The target is the ferrous iron transporter FeoA-like domain-containing protein from Flavobacteriaceae.

Target sequence: MVMTLDQLPKSQPSVIKAINTENVPLKLIEIGCMAGNIVEVLQVAPLADPIYIKVNDSFMSIRRDLAEQIEVELI

Starting binder sequence: GRRRYRFDLATFDPATGTLTVYPSDPAAARRAFREYGFEVREDDGVVLVSIPKAFTAEDIAPILFADPEEEQ

Predicted starting complex, target first:
């Protein structure tokens, strides 16, 4: 099942399938947010924005509108 | 809409202990992290925070989720 990262439940490892590179900073891609890598949501802020994720061995906080640009598939 | 980043991205590298923040308001971000007692630098609108080794990667999320107190 494919969804965007903002819809991913906590503690559910998934594979990044696609990223809208027009709206995603290059630095995010450089640290590992690219197709084929494993992503997992670790925590969600009380107002559901931002979210704290792990991508492979890297940790990052991203806003919901950025997470909407990242397509994932459940493992 | 086509929004660019405000405080849309923060990345943490546990090997170096460096938290990199891409804030919409760098001065507010610097002030907030400095109030936590962290060493803070800014480079061209990017805020670099040195995180003590006592913090785990999961401990960083509450710091990133906190809104700065509004000034009235």
């Amino acid at each position: 099942m494919v969804m965007t990262l903002d819809q991913l439940p906590k503690s559910q490892p998934s594979v990044i399938k696609a990223i809208n590179t027009e709206n995603v900073p290059l630095k995010l891609i450089e640290i590992g947010c690219m197709a084929g890598n494993i992503v997992e949501v670790l925590q969600v802020a009380p107002l559901a924005d931002p979210i704290y994720i792990k991508v492979n061995d890297s940790f990052m906080s991203i806003r919901r509108d950025l997470a909407e640009q990242i397509e994932v598939e459940l493992i | 809409g086509r929004r660019r980043y405000r405080f849309d991205l923060a990345t943490f590298d546990p090997a170096t202990g460096t938290l990199t923040v891409y804030p919409s308001d760098p001065a507010a971000a610097r002030r907030a992290f400095r109030e936590y007692g962290f060493e803070v630098r800014e480079d061209d609108g990017v805020v670099l925070v040195s995180i003590p080794k006592a913090f785990t990667a999961e401990d960083i999320a509450p710091i990133l989720f906190a809104d700065p107190e509004e000034e009235q």

All structures and all gains or losses in binding described here are computed predictions, untested by experiment.

The first variant carries A61R, which puts a long, positively charged side chain in the binder's second helix. The starting design, its parent, has no reliable placement on the target, so A61 has no assignable contacts. The variant is predicted to bind more weakly. Its own placement is also uncertain, leaving no structural explanation, and the edit is dropped.

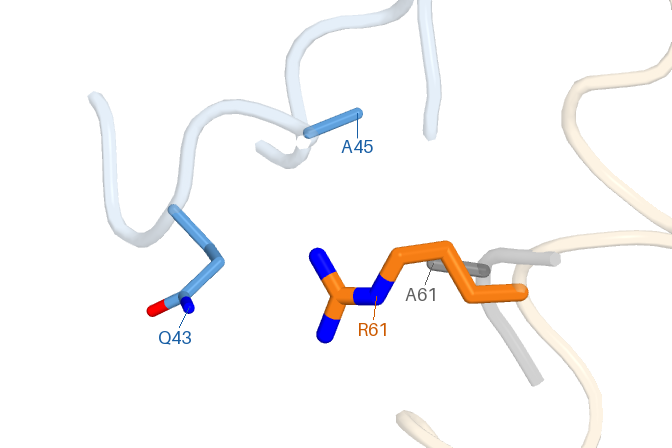
A61R near target Q43 and A45, with the old binder laid onto the new pose; the old side chain is gray, the new one orange and target residues blue. Here and below, any dashes link polar atoms that lie close in one sampled model; a bond that most other predictions lack is treated as absent in the text.

F12Y adds a hydroxyl to an aromatic ring in the binder's first strand, where the partners of F12 are unknown. Predicted affinity is about the same. The complex remains unresolved, though an edit that preserves the ring is plausibly easy to tolerate. The parent keeps F12.

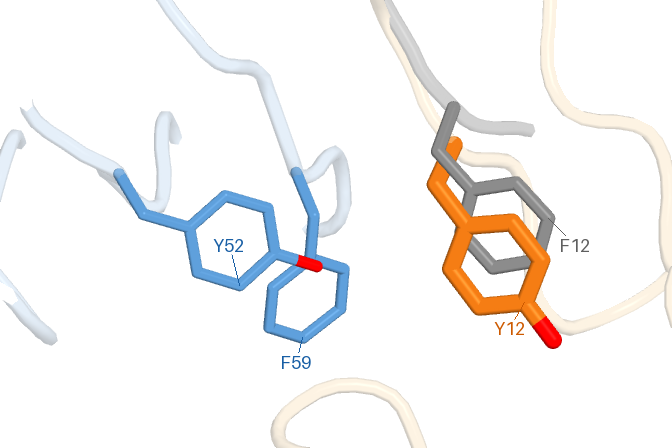
Binder edit F12Y beside target Y52 and F59.

The next variant combines A10G in the first strand with A61G and L64F in the second helix, all at positions without established contacts. It scores below the parent and is set aside. No dependable binding mode emerges. Glycines can loosen strands and helices, but their effect cannot be separated from that of the bulkier F64.

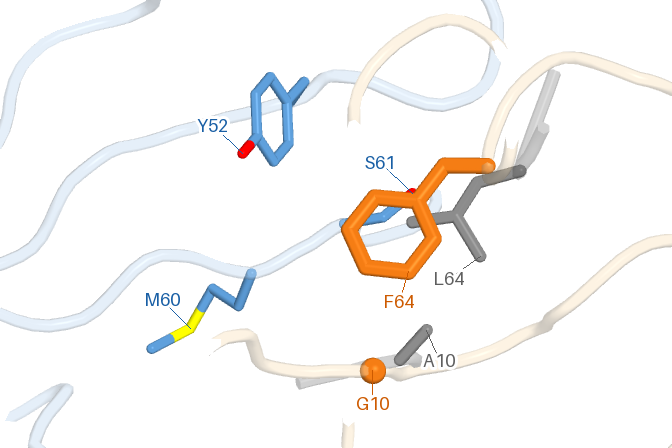
Binder edits L64F and A10G with target Y52, M60 and S61.

K53A removes a charge from a binder loop, while A61R adds one to the second helix and F65L removes a ring there. What the old residues touch is unknown. Predicted affinity is lower, and the variant still has no settled position on the target. A61R is unfavorable alone and may contribute, but the other edits could matter too. None is kept.

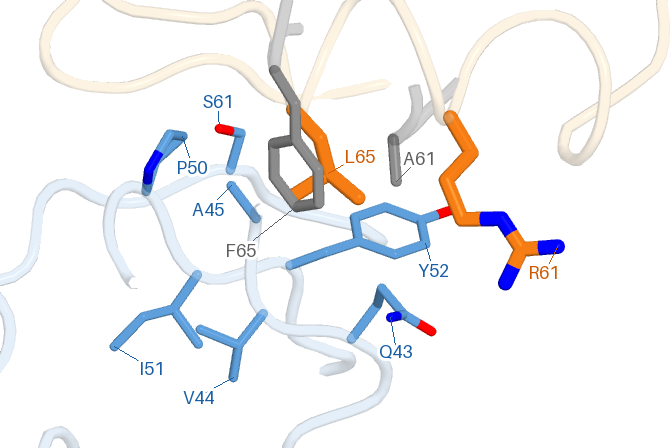
Binder edits F65L and A61R among target residues including Q43, V44, P50 and Y52.

A61Y swaps the same helical alanine, its partners still undefined, for a large aromatic residue. This variant is predicted to bind more weakly than the parent, and yields no trustworthy contacts. Since arginine and tyrosine differ in charge but share bulk, limited room at position 61 is a reasonable guess. Alanine stays.

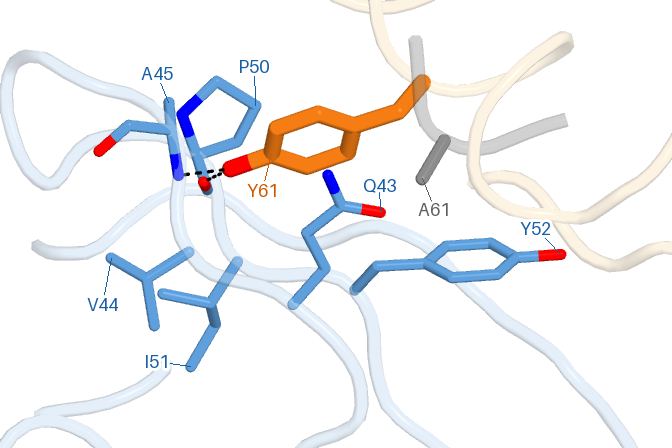
Binder edit A61Y with target residues including Q43, A45 and Y52.

A10N in the first strand comes together with Y22F in a loop and F65I in the second helix. None of the original side chains can be placed against the target. The combination scores below the parent and is discarded. With the complex still uncertain, the added amide, the missing hydroxyl and the lost ring all remain possible causes.

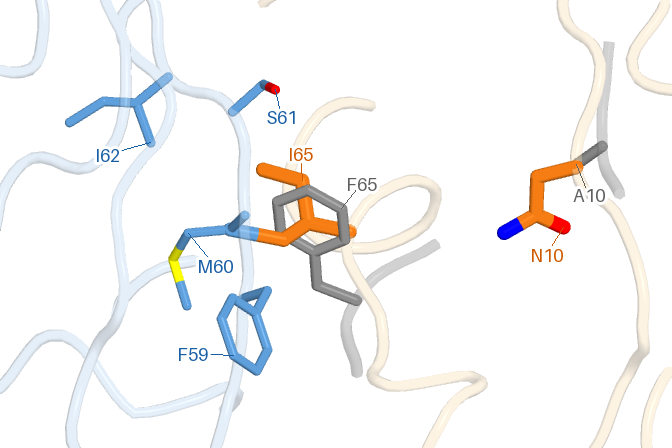
Binder edits F65I and A10N near target F59, M60, S61 and I62, with the old binder laid onto the new pose.

Y22A cuts the binder's loop tyrosine, which has no known partner, down to a methyl group. Predicted affinity falls. The ring may support the binder's fold or meet the target, but the modelled arrangement is too doubtful to say. The starting design remains the parent.

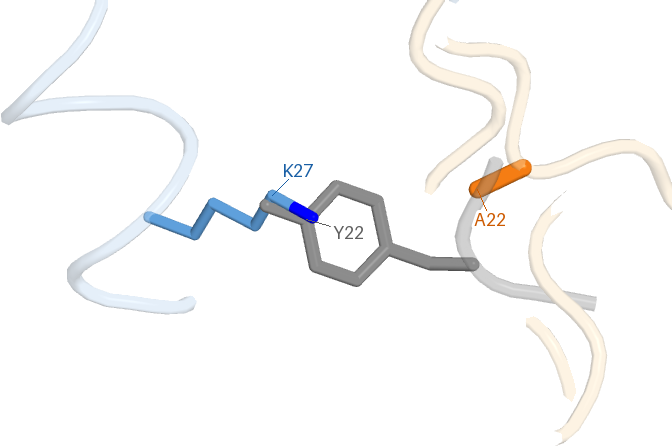
Binder edit Y22A and target K27.

P68M replaces a proline in the second helix, again without assignable contacts, with a flexible, nonpolar methionine. The variant is predicted to bind more tightly and becomes the parent. The binder now takes a well-defined position, with M68 resting against target P50. Methionine probably offers a useful hydrophobic contact to this target loop. Removing proline, which lacks the backbone NH used in helical hydrogen bonds, may also steady the helix.

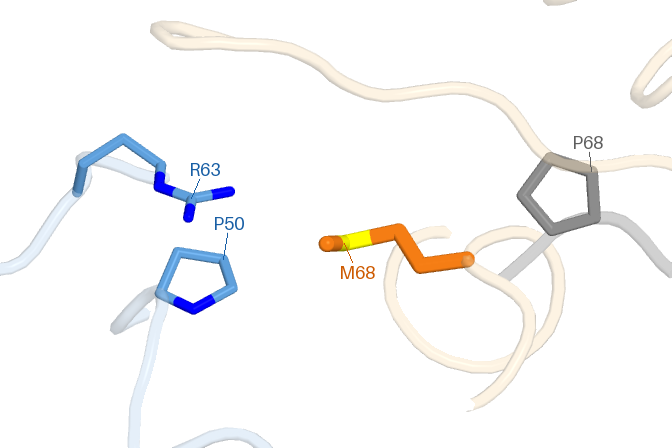
Binder edit P68M near target P50 and R63, with the old binder laid onto the new pose.

On this parent, Y22V replaces a loop tyrosine that just grazes K27 in a target helix. The variant scores lower, and its placement becomes uncertain. Neither alanine nor valine substitutes well for Y22, suggesting that its reach or its ring matters more than the light contact implies. Tyrosine is retained.

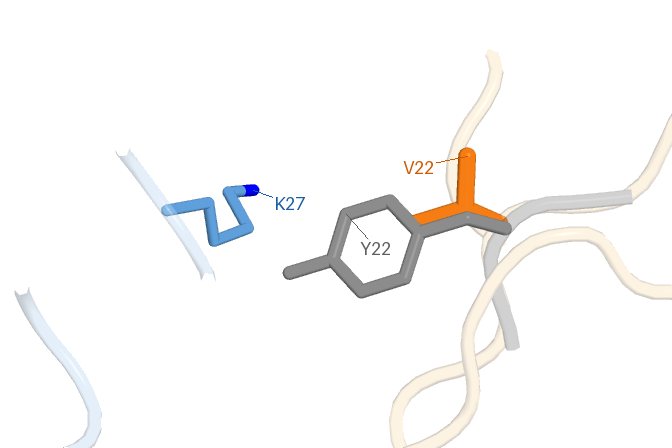
Binder edit Y22V and target K27.

A61R is now made with M68 present. In the parent, binder A61 nestles against Q43 and Y52, both in target strands. Predicted affinity is far lower, and the defined binding mode disappears. A methyl group probably lets the helix lie close to these strands, whereas arginine would crowd them. The edit is rejected.

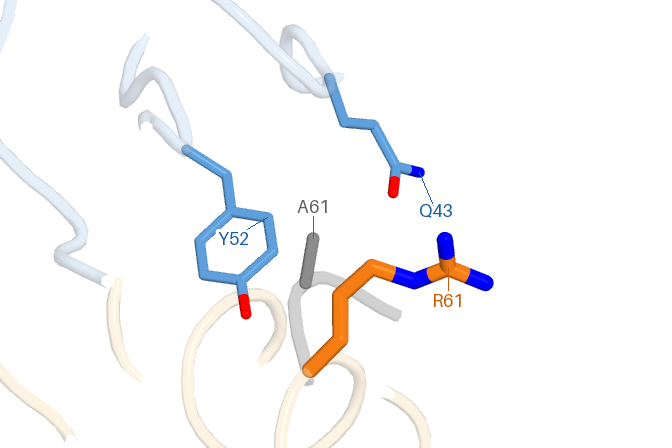
Binder edit A61R with target Q43 and Y52.

L64S puts a small, polar serine in the second helix, where leucine only brushes target Y52 and S61. The variant scores far below the parent and can no longer be placed reliably. Such faint contacts do not explain so large a drop. Serine favors helices less than leucine does, which might matter in this particular sequence. The parent is unchanged.

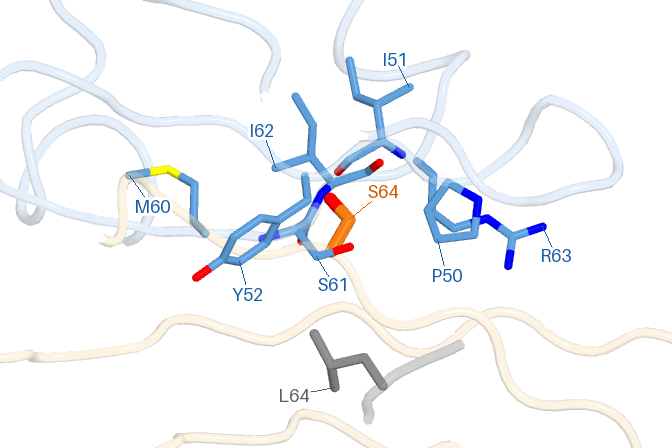
Binder edit L64S among target residues including Y52, M60 and S61, with the variant laid onto the earlier design's pose.

A61V modestly enlarges the binder residue lying against target Q43 and Y52, without adding charge. The variant is predicted to bind more weakly and is dropped. Its position on the target is again unclear. Valine is branched near the backbone and suits helices poorly, but alongside arginine and tyrosine, the simplest inference is that this site has little room beyond alanine.

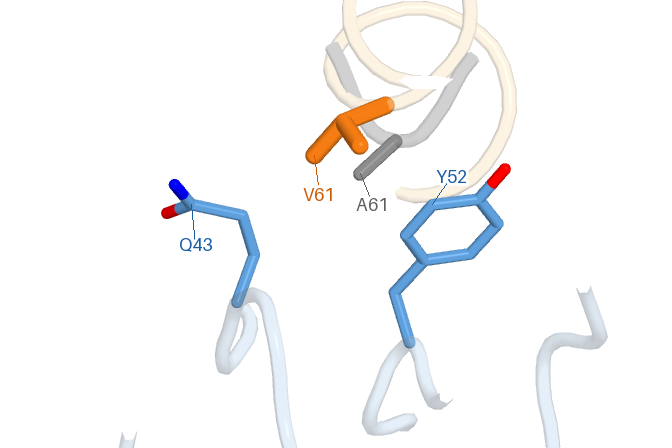
Binder edit A61V with target Q43 and Y52.

T20E introduces a negative charge in the binder's second strand, where threonine makes no lasting contact with the target. Predicted affinity is higher, so E20 joins M68 in the parent. The glutamate forms a salt bridge with target K27, and its added reach and complementary charge plausibly account for the gain. Other shifts may contribute: binder F12 now lies against target F59, and binder E58 gains a backbone hydrogen bond to target Q43. Meanwhile, binder F7 leaves target P50, and binder R6 approaches the similarly charged target R63.

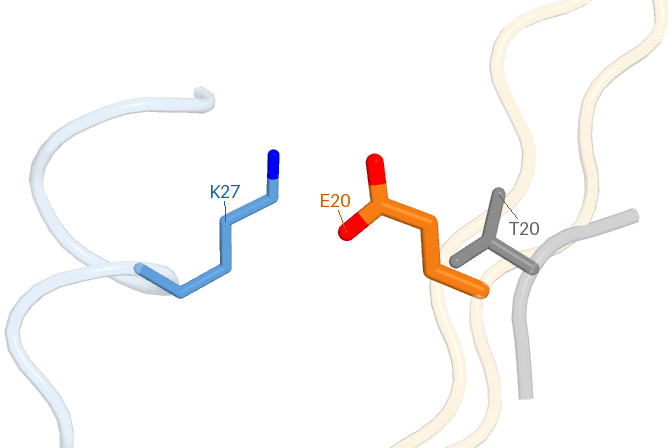
Binder edit T20E and target K27.

F12Y is tried on this new parent, where F12 both leans on target F59 and shares a backbone-to-backbone hydrogen bond with it. The variant scores about level with the parent. Y12 preserves both interactions, as one would expect if the ring and main chain do the work and the hydroxyl adds little. The variant is not adopted.

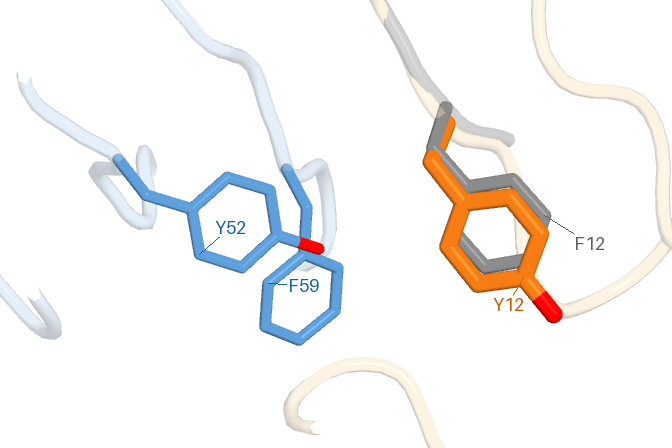
Binder edit F12Y beside target Y52 and F59.

Another variant joins F12Y with L64S and D67L, both in the second helix. Beforehand, binder F12 pairs with target F59, L64 lightly touches target S61, and D67 has no persistent partner. The variant is predicted to bind far more tightly, and all three edits pass into the parent.

Y12 keeps the interactions with F59, S64 forms a hydrogen bond to target S61, and L67 makes no steady target contact. Elsewhere, binder Y5 settles against target R63, binder D8 forms a salt bridge with that arginine, and binder F65 meets target I51. Binder R6 is no longer close to R63, while binder F7 loses contact with target S61 and the bridge from binder E20 to target K27 disappears.

No single edit can take the credit. F12Y alone is neutral, L64S alone is strongly unfavorable on an earlier parent, and D67L is not tested separately. Perhaps leucine, a better helix former than aspartate, steadies the helix enough for serine's hydrogen bond to pay off. Better charge pairing around target R63 may also help.

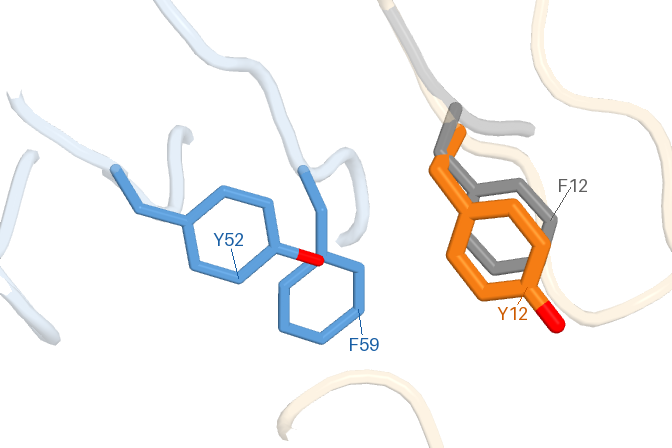
Binder edit F12Y, one of this variant's three edits, with target Y52 and F59.

T11V exchanges a hydroxyl for a methyl group in the binder's first strand, where threonine sits against target I31 and M60. The variant scores below the parent, so T11 stays. V11 still reaches I31 but loses M60. Because the two side chains are so similar in size, the hydroxyl may help set the local geometry, even between nonpolar neighbors.

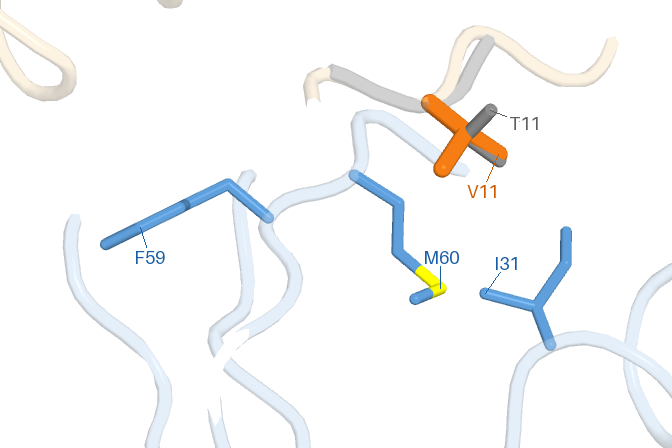
Binder edit T11V with target I31, F59 and M60.

F7A and E70N, both in binder loops, are combined with F33V in the first helix. F7 only skims target R63, and the other two have no regular target contact. Predicted affinity is essentially unchanged, and the parent stands. A7 makes a backbone hydrogen bond to R63, N70 grazes it, and V33 stays out of the interface. Binder F65 and M68 gain contacts with target S61 and I62, respectively, but binder Y5 and M68 lose theirs with R63, and binder R6 moves near its positive charge again. These gains and losses may roughly cancel.

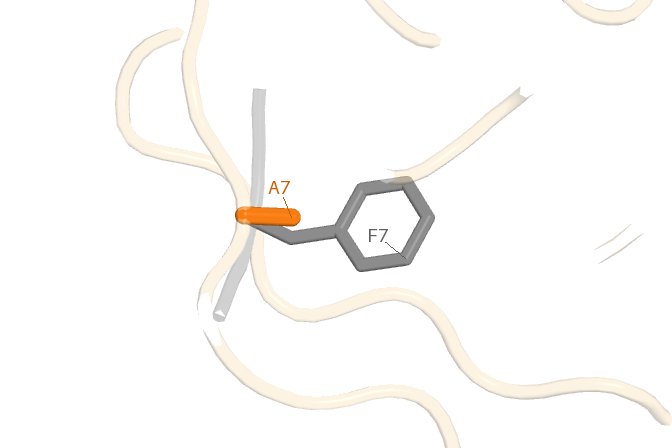
Binder edit F7A, with no target residue close enough to be drawn.

A57E places a longer, acidic side chain in the second helix, where alanine touches target F59 and makes a backbone hydrogen bond to target Y52. The variant is predicted to bind more weakly and is not kept. Both interactions survive, so the contacts do not explain the loss. One possibility is that the carboxylate pays to shed water beside these aromatic rings, with no salt bridge in return.

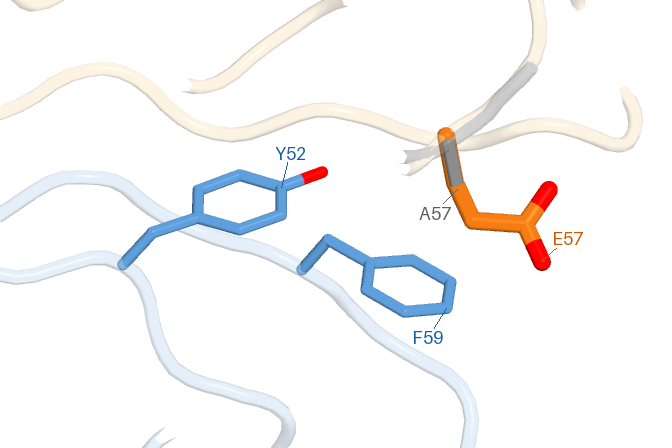
Binder edit A57E with target Y52 and F59.

The best design overall carries F12Y, T20E, L64S, D67L and P68M. It scores far above the starting design and has a confidently predicted interface.

Final binder sequence: GRRRYRFDLATYDPATGTLEVYPSDPAAARRAFREYGFEVREDDGVVLVSIPKAFTAEDIAPISFALMEEEQ

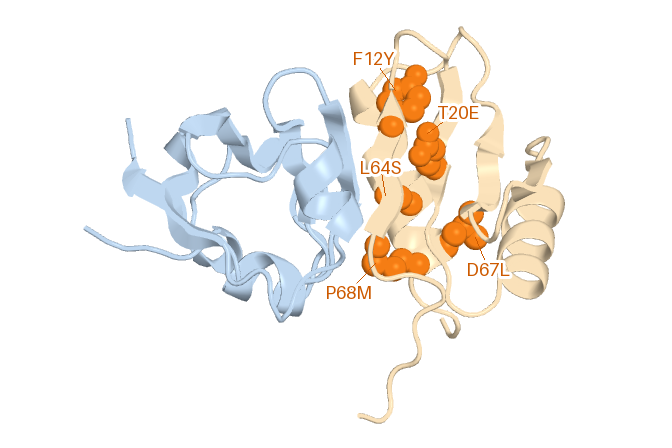
The whole final complex, with the target pale blue, the binder pale orange and side chains that differ from the start as orange spheres.

The predictions favor a binder that pairs its backbone with the target stretch from F59 to R63. Binder Y12, A10 and D8 make main-chain hydrogen bonds with target F59, S61 and R63, respectively. Along this edge, position 12 accepts phenylalanine or tyrosine, and position 11 prefers threonine to valine against target I31 and M60. Target R63 is met by the binder's acidic D8 and aromatic Y5. At the target helix, binder L9 covers K27 and L28, and binder Y22, best left large, also rests on K27. Glutamate at binder position 20 is favored when introduced, although its salt bridge does not persist.

The binder's second helix carries the other part of the interface. The predictions favor alanine at 57, beside target Y52 and F59, and especially at 61, against target Q43 and Y52. Larger nonpolar side chains follow, with binder F65 spanning target Q43 to A45 and P50 to Y52, and binder M68 lying on target P50, S61 and R63. Serine at 64 can hydrogen-bond to target S61, but is favored only in the company of the other final edits. The binder features to avoid are extra bulk at 61, glutamate at 57, valine at 11, a small residue at 22 and proline at 68.